# Side-chain requirements for a minibinder against phage shock protein A

The helical site on bacterial phage shock protein A posed a mixed chemical problem. Leucine, methionine and aromatic side chains lay among glutamines and charged residues, so a binder had to cover nonpolar surface without leaving buried polar groups unpaired. All structures and outcomes described here were computed, and none was measured.

Target sequence: MGILTRVVRLCKADIHGVMDQLEDQGLLLKQHLRDMEKALSHKEARLKKMVASRRQTQQEYDKYKRESEKMEQDLTASIEKERDDIARLLIKKLKPLTNHRDELGRHIEALGQEIAQLQDIVEKQRLQYEQFQLKSTEYFHKTEQQEWEKTLSDIIPNGISHDLCEEEVELELLKRKEALRGGETT

Starting minibinder, 65 residues: MSKKEKIKKQYKSAFKSLKKSGSKEALSILLFILDPVIRFWEDDDDIDEELQSIKKQIIEALKSL

Here is the predicted structure of the unmutated complex.
């Protein structure tokens, strides 16, 4: 406990309610930072899973695309050879194959839109979090200094930390002189 | 009580106390914290009407001081 803190208590009424609220705001600020980082981490993990899912669906789409292209070639050849029996069979097989391929294509597109939307949100929220983190650093630095000065200024009706007892002022001066002398001799 | 309800009670208590103190700077500090929080959670649709109301009340109190 510093001599300045002791002097404030001796020369001034306790500013208990204001200091309690400033401490509570500091804790609230820290809690928000933790909650925001956690939410961003969860979104980034979700984004990674969606990208992987789109990649897997793309691989499936490419498989059905290749199969449908080969079956189209076989269908064309069977028609050219006038093998209508084979052509009808290929048409029956080809239709569900291309329908499934097209369904996968729509799913890939939907995933792409969801990925883009989540990416936009994550990018925006990451910047907001970083800006809030910087503001909180300024808040803690400013509040430490302002808390002391504000306590003395706003609660003392006459404007200054009034009348540090003369003896306490002299003790603080002596303490500071000894700290400087101690630093010089070592 | 859920985390959201706890946070709302904390903001209500802080606003009531700091408004009574009449300190424009203390209310500004509370707004400094609350405004970015509301903006962050808006994209998640995770801000309820009560926090928005508290923000509006802080702004109105600041205007009257």
């Amino acid at each position: 406990m510093g001599i300045l803190t002791r002097v404030v208590r001796l020369c001034k009424a306790d500013i208990h309610g204001v200091m309690d609220q400033l401490e509570d705001q500091g804790l609230l600020l820290k809690q928000h930072l933790r909650d925001m980082e956690k939410a961003l981490s969860h979104k980034e993990a979700r984004l990674k899973k969606m990208v992987a899912s789109r990649r897997q669906t793309q691989q499936e789409y490419d498989k059905y695309k290749r199969e449908s292209e080969k079956m189209e070639q076989d269908l064309t050849a069977s028609i050219e050879k006038e093998r209508d029996d084979i052509a009808r069979l290929l048409i029956k097989k080809l239709k569900p194959l291309t329908n499934h391929r097209d369904e996968l294509g729509r799913h890939i597109e939907a995933l792409g839109q969801e990925i883009a939307q989540l990416q936009d949100i994550v990018e925006k929220q990451r910047l907001q979090y970083e800006q809030f983190q910087l503001k909180s650093t300024e808040y803690f630095h400013k509040t430490e200094q302002q808390e002391w000065e504000k306590t003395l200024s706003d609660i003392i009706p006459n404007g200054i930390s009034h009348d540090l007892c003369e003896e306490e002022v002299e003790l603080e001066l002596l303490k500071r002189k000894e700290a400087l002398r101690g630093g010089e001799t070592t | 009580m859920s985390k959201k309800e706890k946070i709302k009670k904390q903001y209500k208590s802080a606003f009531k106390s700091l408004k009574k103190s009449g300190s424009k700077e203390a209310l500004s500090i509370l707004l400094f914290i609350l405004d970015p929080v509301i903006r962050f959670w808006e994209d998640d649709d995770d801000i309820d009407e009560e926090l928005q109301s508290i923000k509006k009340q802080i702004i109105e109190a600041l205007k009257s001081l």

Each variant was made from the best design so far, called the reference, and compared with it.

## The helix 2 face and its flanks

In the starting design, binder helix 2 supplied most of the interface, from Ile29 to Asp44, while helix 1 met the target between its Gln21 and Asp35.

Ala14Leu/Phe40Leu was predicted to weaken binding greatly. Binder Ala14 had only grazed target Gln21, whereas Phe40 had rested against target Met36, Leu40 and Gln125, with a backbone hydrogen bond to Gln125. The variant could not be placed reliably on the target. Leucine may have covered this patch less fully than the ring, although added bulk at position 14 could also have contributed.

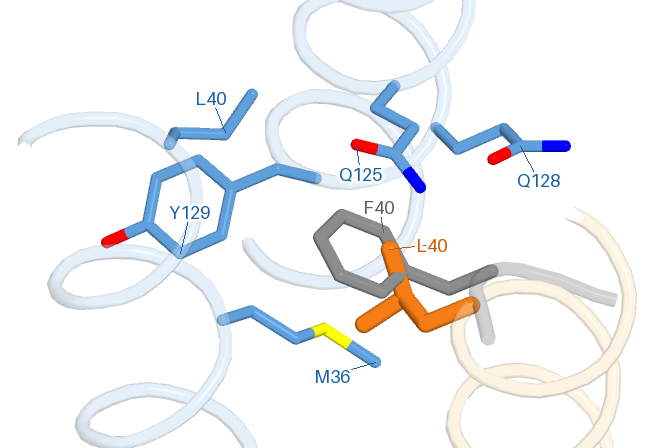
Phe40Leu, overlaid on the reference pose, with the old side chain in gray, the new one in orange and target residues, including Met36, Leu40 and Gln125, in blue. Only one of the repeated predictions is pictured each time, with dashes for its possible hydrogen bonds; the text follows the consensus of the predictions, so the two can differ.

Glu25Phe/Phe40Leu was also expected to be a much weaker binder. Binder Glu25, early in helix 2, had made no lasting target contact, and the variant gave no dependable complex. The shared loss of Phe40 was the likelier cause, though that swap was never tested alone.

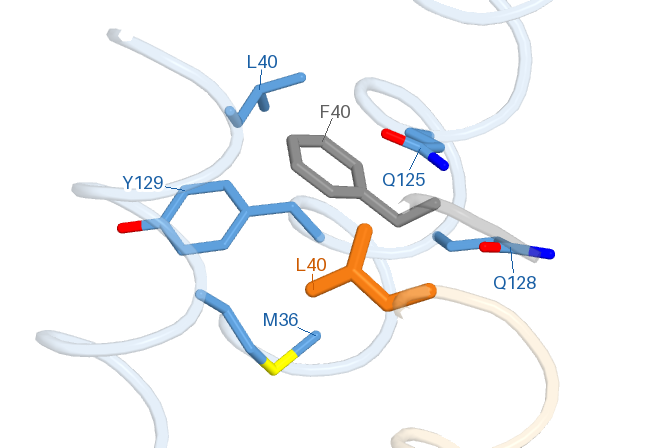
Phe40Leu beside target Met36, Leu40, Gln125 and Tyr129.

Gln10Glu/Ile33Phe was expected to hurt severely. Binder Gln10, in helix 1, had lightly touched target Leu28, and Ile33, midway along helix 2, had lain against target Gln25. With no trustworthy bound structure, crowding by the rigid ring could not be distinguished from an effect of the new charge.

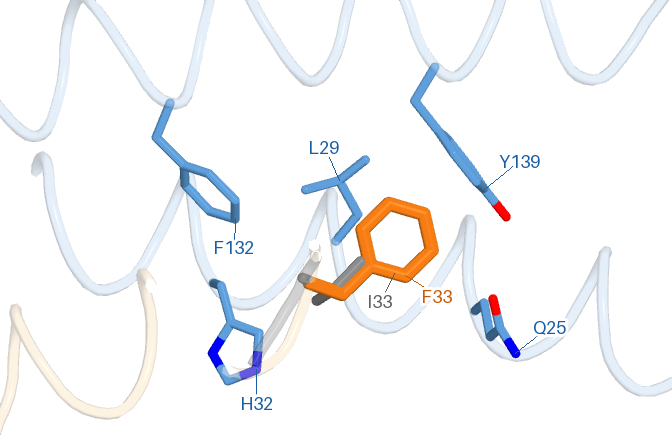
Ile33Phe, overlaid on the reference pose, near target Gln25, Leu29, His32 and Phe132.

Weaker binding was predicted for Phe32Met/Asp44Asn. Binder Phe32 had packed against target Lys135 and Tyr139, but methionine only brushed Phe132 and Tyr139. Binder Asp44 had formed a salt bridge with target Lys43 and a hydrogen bond to Gln125; neutral asparagine instead hydrogen-bonded to Lys43 and leaned on Gln125. A new hydrogen bond from binder Asp43 to target Gln128 apparently did not make up for the lost packing and charge pairing.

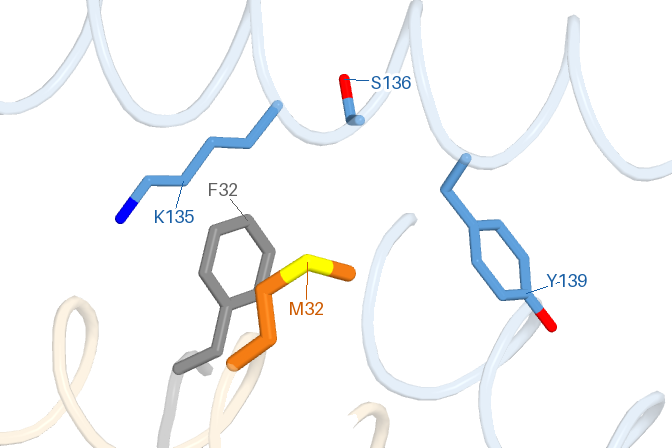
Phe32Met beside target Lys135, Ser136 and Tyr139.

Ala26Gln/Phe40Ser was predicted to weaken binding sharply. Binder Ala26 had made marginal contact with target Gln25, and no clear binding mode emerged after the swaps. Small, polar serine probably left target Met36 and Leu40 uncovered, while glutamine may have needed more room than position 26 offered.

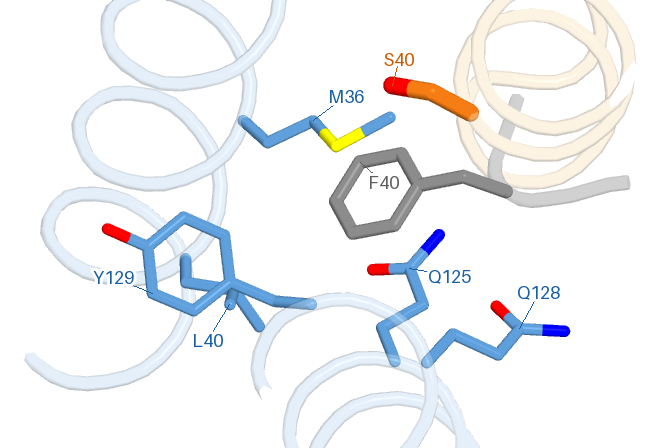
Phe40Ser, overlaid on the reference pose, with target Met36, Leu40 and Gln125.

Ser17Lys/Phe40Ser was likewise expected to hurt badly. Binder Ser17 had sat against target Gln21, and the variant's placement was too uncertain to assign new contacts. Every variant lacking Phe40 had now fared far worse, whatever its second swap, which suggested that the ring anchored the binder.

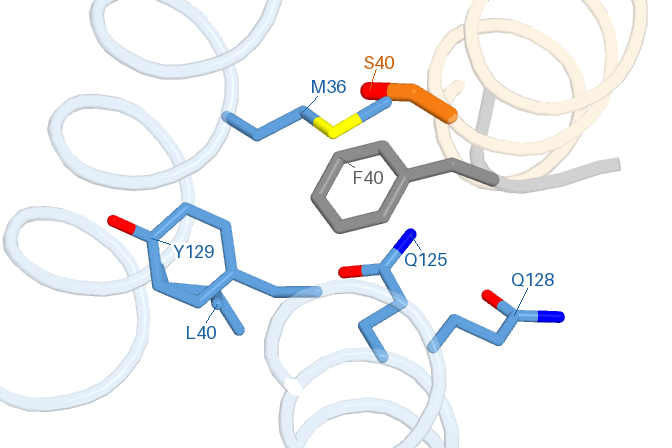
Phe40Ser, superimposed on the reference pose, near target Met36, Leu40, Gln128 and Tyr129.

For Glu25Gln/Val37Lys, the prediction was much weaker binding. Binder Val37 had nestled among target His32, Met36 and Phe132, while Glu25 had no steady partner. No reliable complex was obtained, plausibly because a long, charged lysine was costly to bury in that largely nonpolar space.

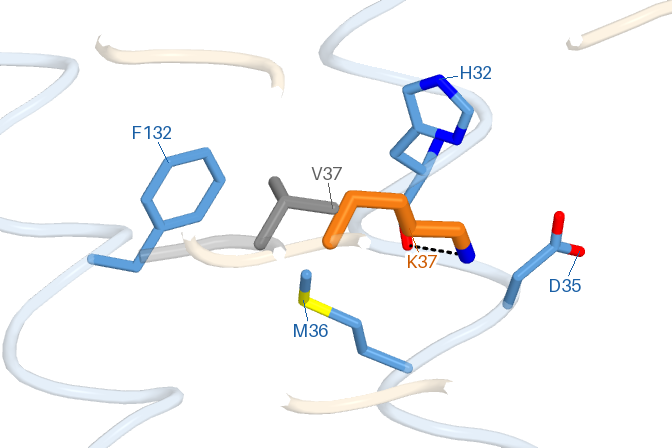
Val37Lys among target His32, Asp35, Met36 and Phe132.

Lys3Asn/Glu25Tyr was expected to be a weaker binder. The salt bridge from binder Lys3 to target Asp35 disappeared, and Tyr25 reached target Glu168 as the binder shifted. Binder Ser21 and Glu42 gained polar contacts with target Gln21 and Lys124, but Ile7, Ile29 and Phe32 lost their packing against target His32, Tyr139 and Lys135, respectively. The exchange appeared unfavorable, and the starting design remained the reference.

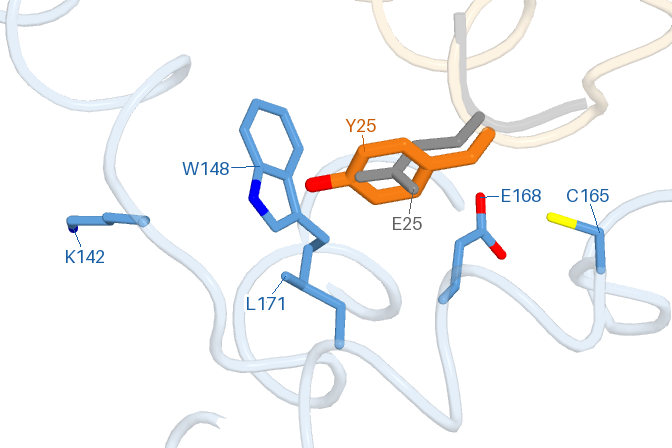
Glu25Tyr, with the earlier binder overlaid on the new pose, near target Trp148, Glu168 and Leu171.

## The surface around target Gln25 and Tyr139

Leu18Tyr/Ile33Met was predicted to strengthen binding. Binder Leu18 had touched only target Gln21, whereas tyrosine also reached Gln25. Met33 kept isoleucine's contact with target Gln25 and extended to Leu28 and Leu29, a reach that probably reflected its flexible, unbranched chain. The binder repositioned: its Gln10 met target Leu28 and hydrogen-bonded to Gln31, its Ala26 made a backbone hydrogen bond to target Gln25, and its Ile7 left target His32. Neither swap could be credited alone, and both were carried into the new reference.

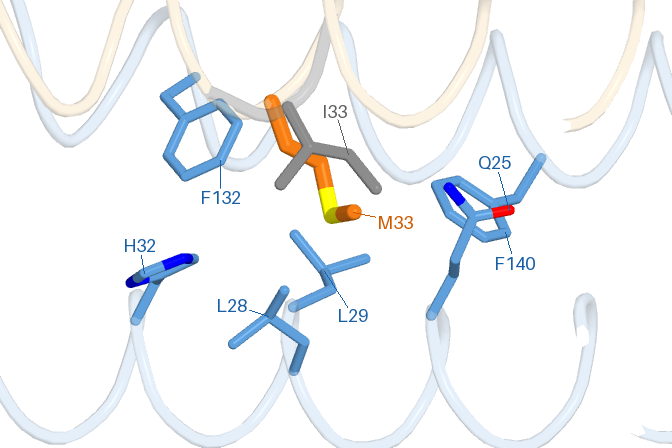
Ile33Met among target Gln25, Leu28, Leu29 and Phe132.

Tyr18Leu/Val37Ser was expected to hurt greatly. It removed the binder tyrosine that spanned target Gln21 and Gln25 and put a hydroxyl where valine had met target His32, Met36 and Phe132. The binder had no well-defined placement, consistent with position 37 disfavoring polar side chains, although the reversion may have contributed.

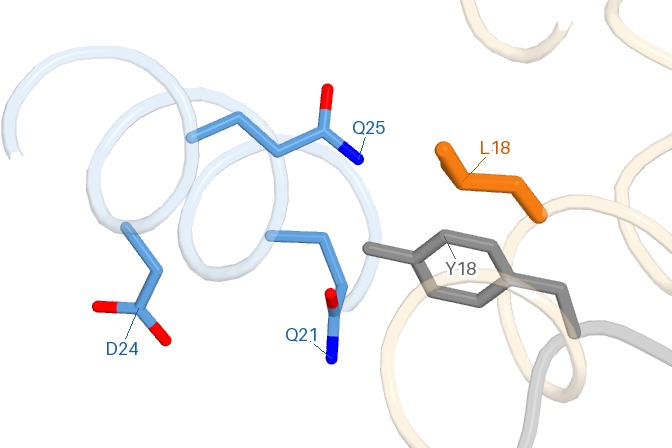
Tyr18Leu beside target Gln21, Asp24 and Gln25.

Ser28Leu/Phe32Met was predicted to weaken binding. Binder Ser28 had skimmed target Tyr139, and leucine found no stable partner. Met32 retained target Tyr139 but gave up the ring's contacts with Lys135 and Ser136. As before, methionine seemed to cover this helix surface less well than phenylalanine.

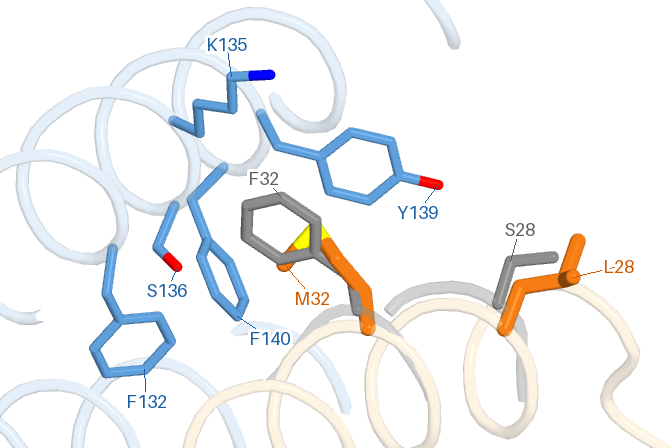
Ser28Leu/Phe32Met near target Lys135, Ser136 and Tyr139.

A much weaker binder was expected from Tyr18Leu/Met33Leu. Binder Tyr18 and Met33 had together covered target Gln21, Gln25, Leu28 and Leu29, and the leucine pair yielded no convincing complex. The variant differed from the starting design only by leucine for isoleucine at position 33, suggesting that shape mattered there as well as hydrophobicity.

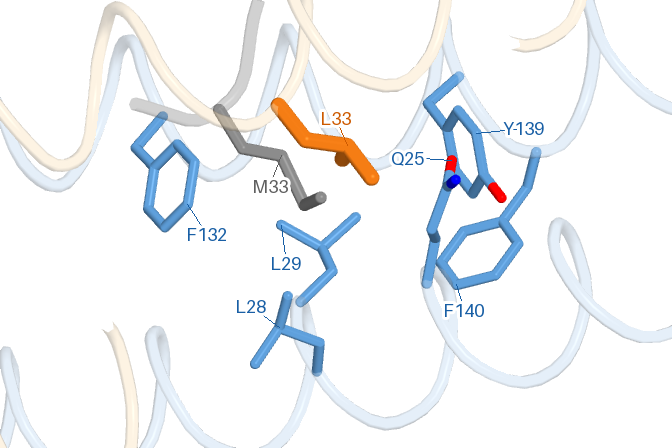
Met33Leu with target Gln25, Leu28, Leu29 and Phe140.

Tyr11Ile/Leu30Trp was predicted to weaken binding substantially. Binder Tyr11 had packed against target Leu28 and His32 and hydrogen-bonded to the histidine; isoleucine kept none of this. Trp30 lay against target Gln25 and Leu28, where leucine had scarcely reached Gln25. The binder moved, losing the hydrogen bonds from its Gln10 and Ala26 and its Phe32 contact with target Ser136. Either the missing tyrosine or the bulky indole could have displaced it.

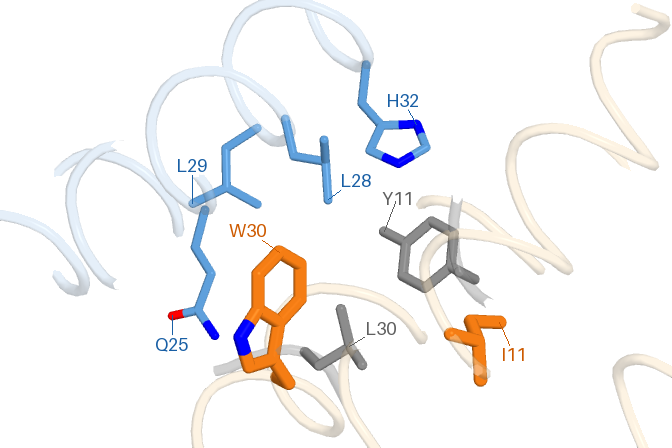
Tyr11Ile/Leu30Trp beside target Gln25, Leu28, Leu29 and His32.

Met33Leu/Arg39Pro was expected to hurt severely as well. Binder Leu33 held target Gln25 and Leu29 but missed Leu28. Arg39 had only grazed target Gln128; Pro39 made a backbone hydrogen bond to target Gln125 but, lacking an amide hydrogen, may have strained helix 2. In the shifted complex, binder Phe32 gained target Phe132, while Gln10 lost target Leu28 and Gln31, and Tyr18 lost target Gln25.

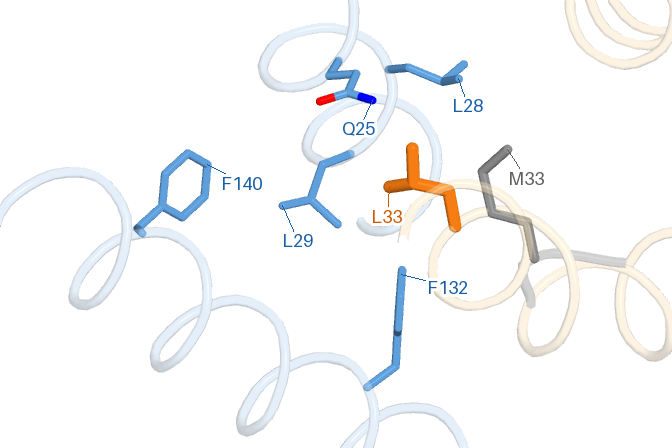
Met33Leu near target Gln25, Leu28, Leu29 and Phe132.

## The polar edges

Stronger binding was predicted for Ser21Thr/Glu25Thr. Binder Ser21 had hydrogen-bonded to target Gln21, which Thr21 only brushed. Thr25, unlike the glutamate, hydrogen-bonded to target Glu147, and binder Leu30 gained a backbone hydrogen bond to target Gln25. A short, neutral donor plausibly suited the nearby carboxylate better than another negative charge, although the swaps were not separated. Both entered the reference.

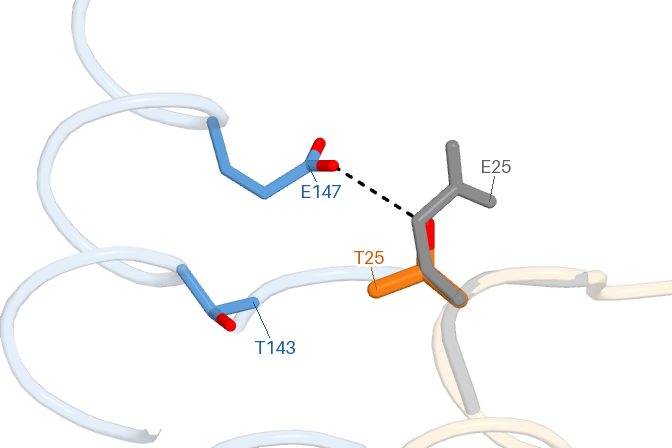
Glu25Thr beside target Thr143 and Glu147.

Tyr18Ala/Asp43Ser was expected to be a weaker binder. Binder Ala18 lost target Gln25 and hardly reached Gln21. Asp43 had contacted target Ile121 and formed a salt bridge with Lys124, whereas serine rested against Gln125. Binder Ser23 and Leu30 also lost hydrogen bonds, and target Phe132 met binder Phe32 in place of Val37. Losses at both ends of the interface probably contributed, and the reference was kept.

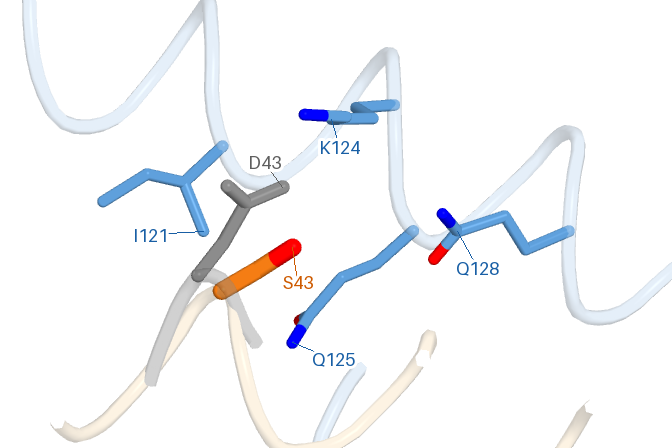
Asp43Ser with target Ile121, Lys124 and Gln125.

## The interface as a whole

The best design carried Leu18Tyr/Ser21Thr/Glu25Thr/Ile33Met. It was predicted to bind far more strongly than the starting design, and its interface was modelled with confidence.

Final sequence: MSKKEKIKKQYKSAFKSYKKTGSKTALSILLFMLDPVIRFWEDDDDIDEELQSIKKQIIEALKSL

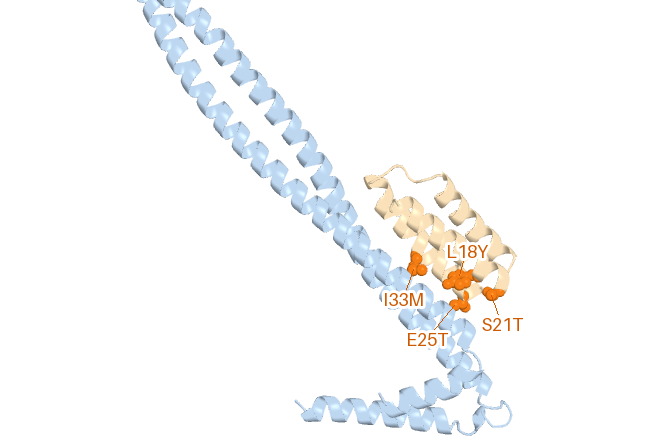
The final complex, with the target in pale blue, the binder in pale orange and the side chains changed from the start as orange spheres.

Because swaps came in pairs, preferences at single positions remained inferences. The predictions favored a nonpolar face on binder helix 2: aromatic Phe40 over target Met36 and Leu40, compact Val37 against target Met36 and Phe132, flexible Met33 reaching target Leu28 and Leu29, and aromatic Phe32 along target Lys135 and Tyr139. Binder Ile29, Pro36 and Trp41 completed this face but were never varied.

On helix 1, the predictions favored tyrosines at positions 11 and 18, the first meeting target Leu28 and His32 and the second target Gln21 and Gln25. At the edges, they favored a small hydrogen-bond donor at binder position 25 for target Glu147, and aspartates at 43 and 44 for target Lys124 and Lys43. They disfavored variants that replaced these aromatic rings, put polar side chains at binder position 37, placed leucine or phenylalanine at 33, removed the edge salt bridges, or introduced tryptophan at 30 or proline at 39.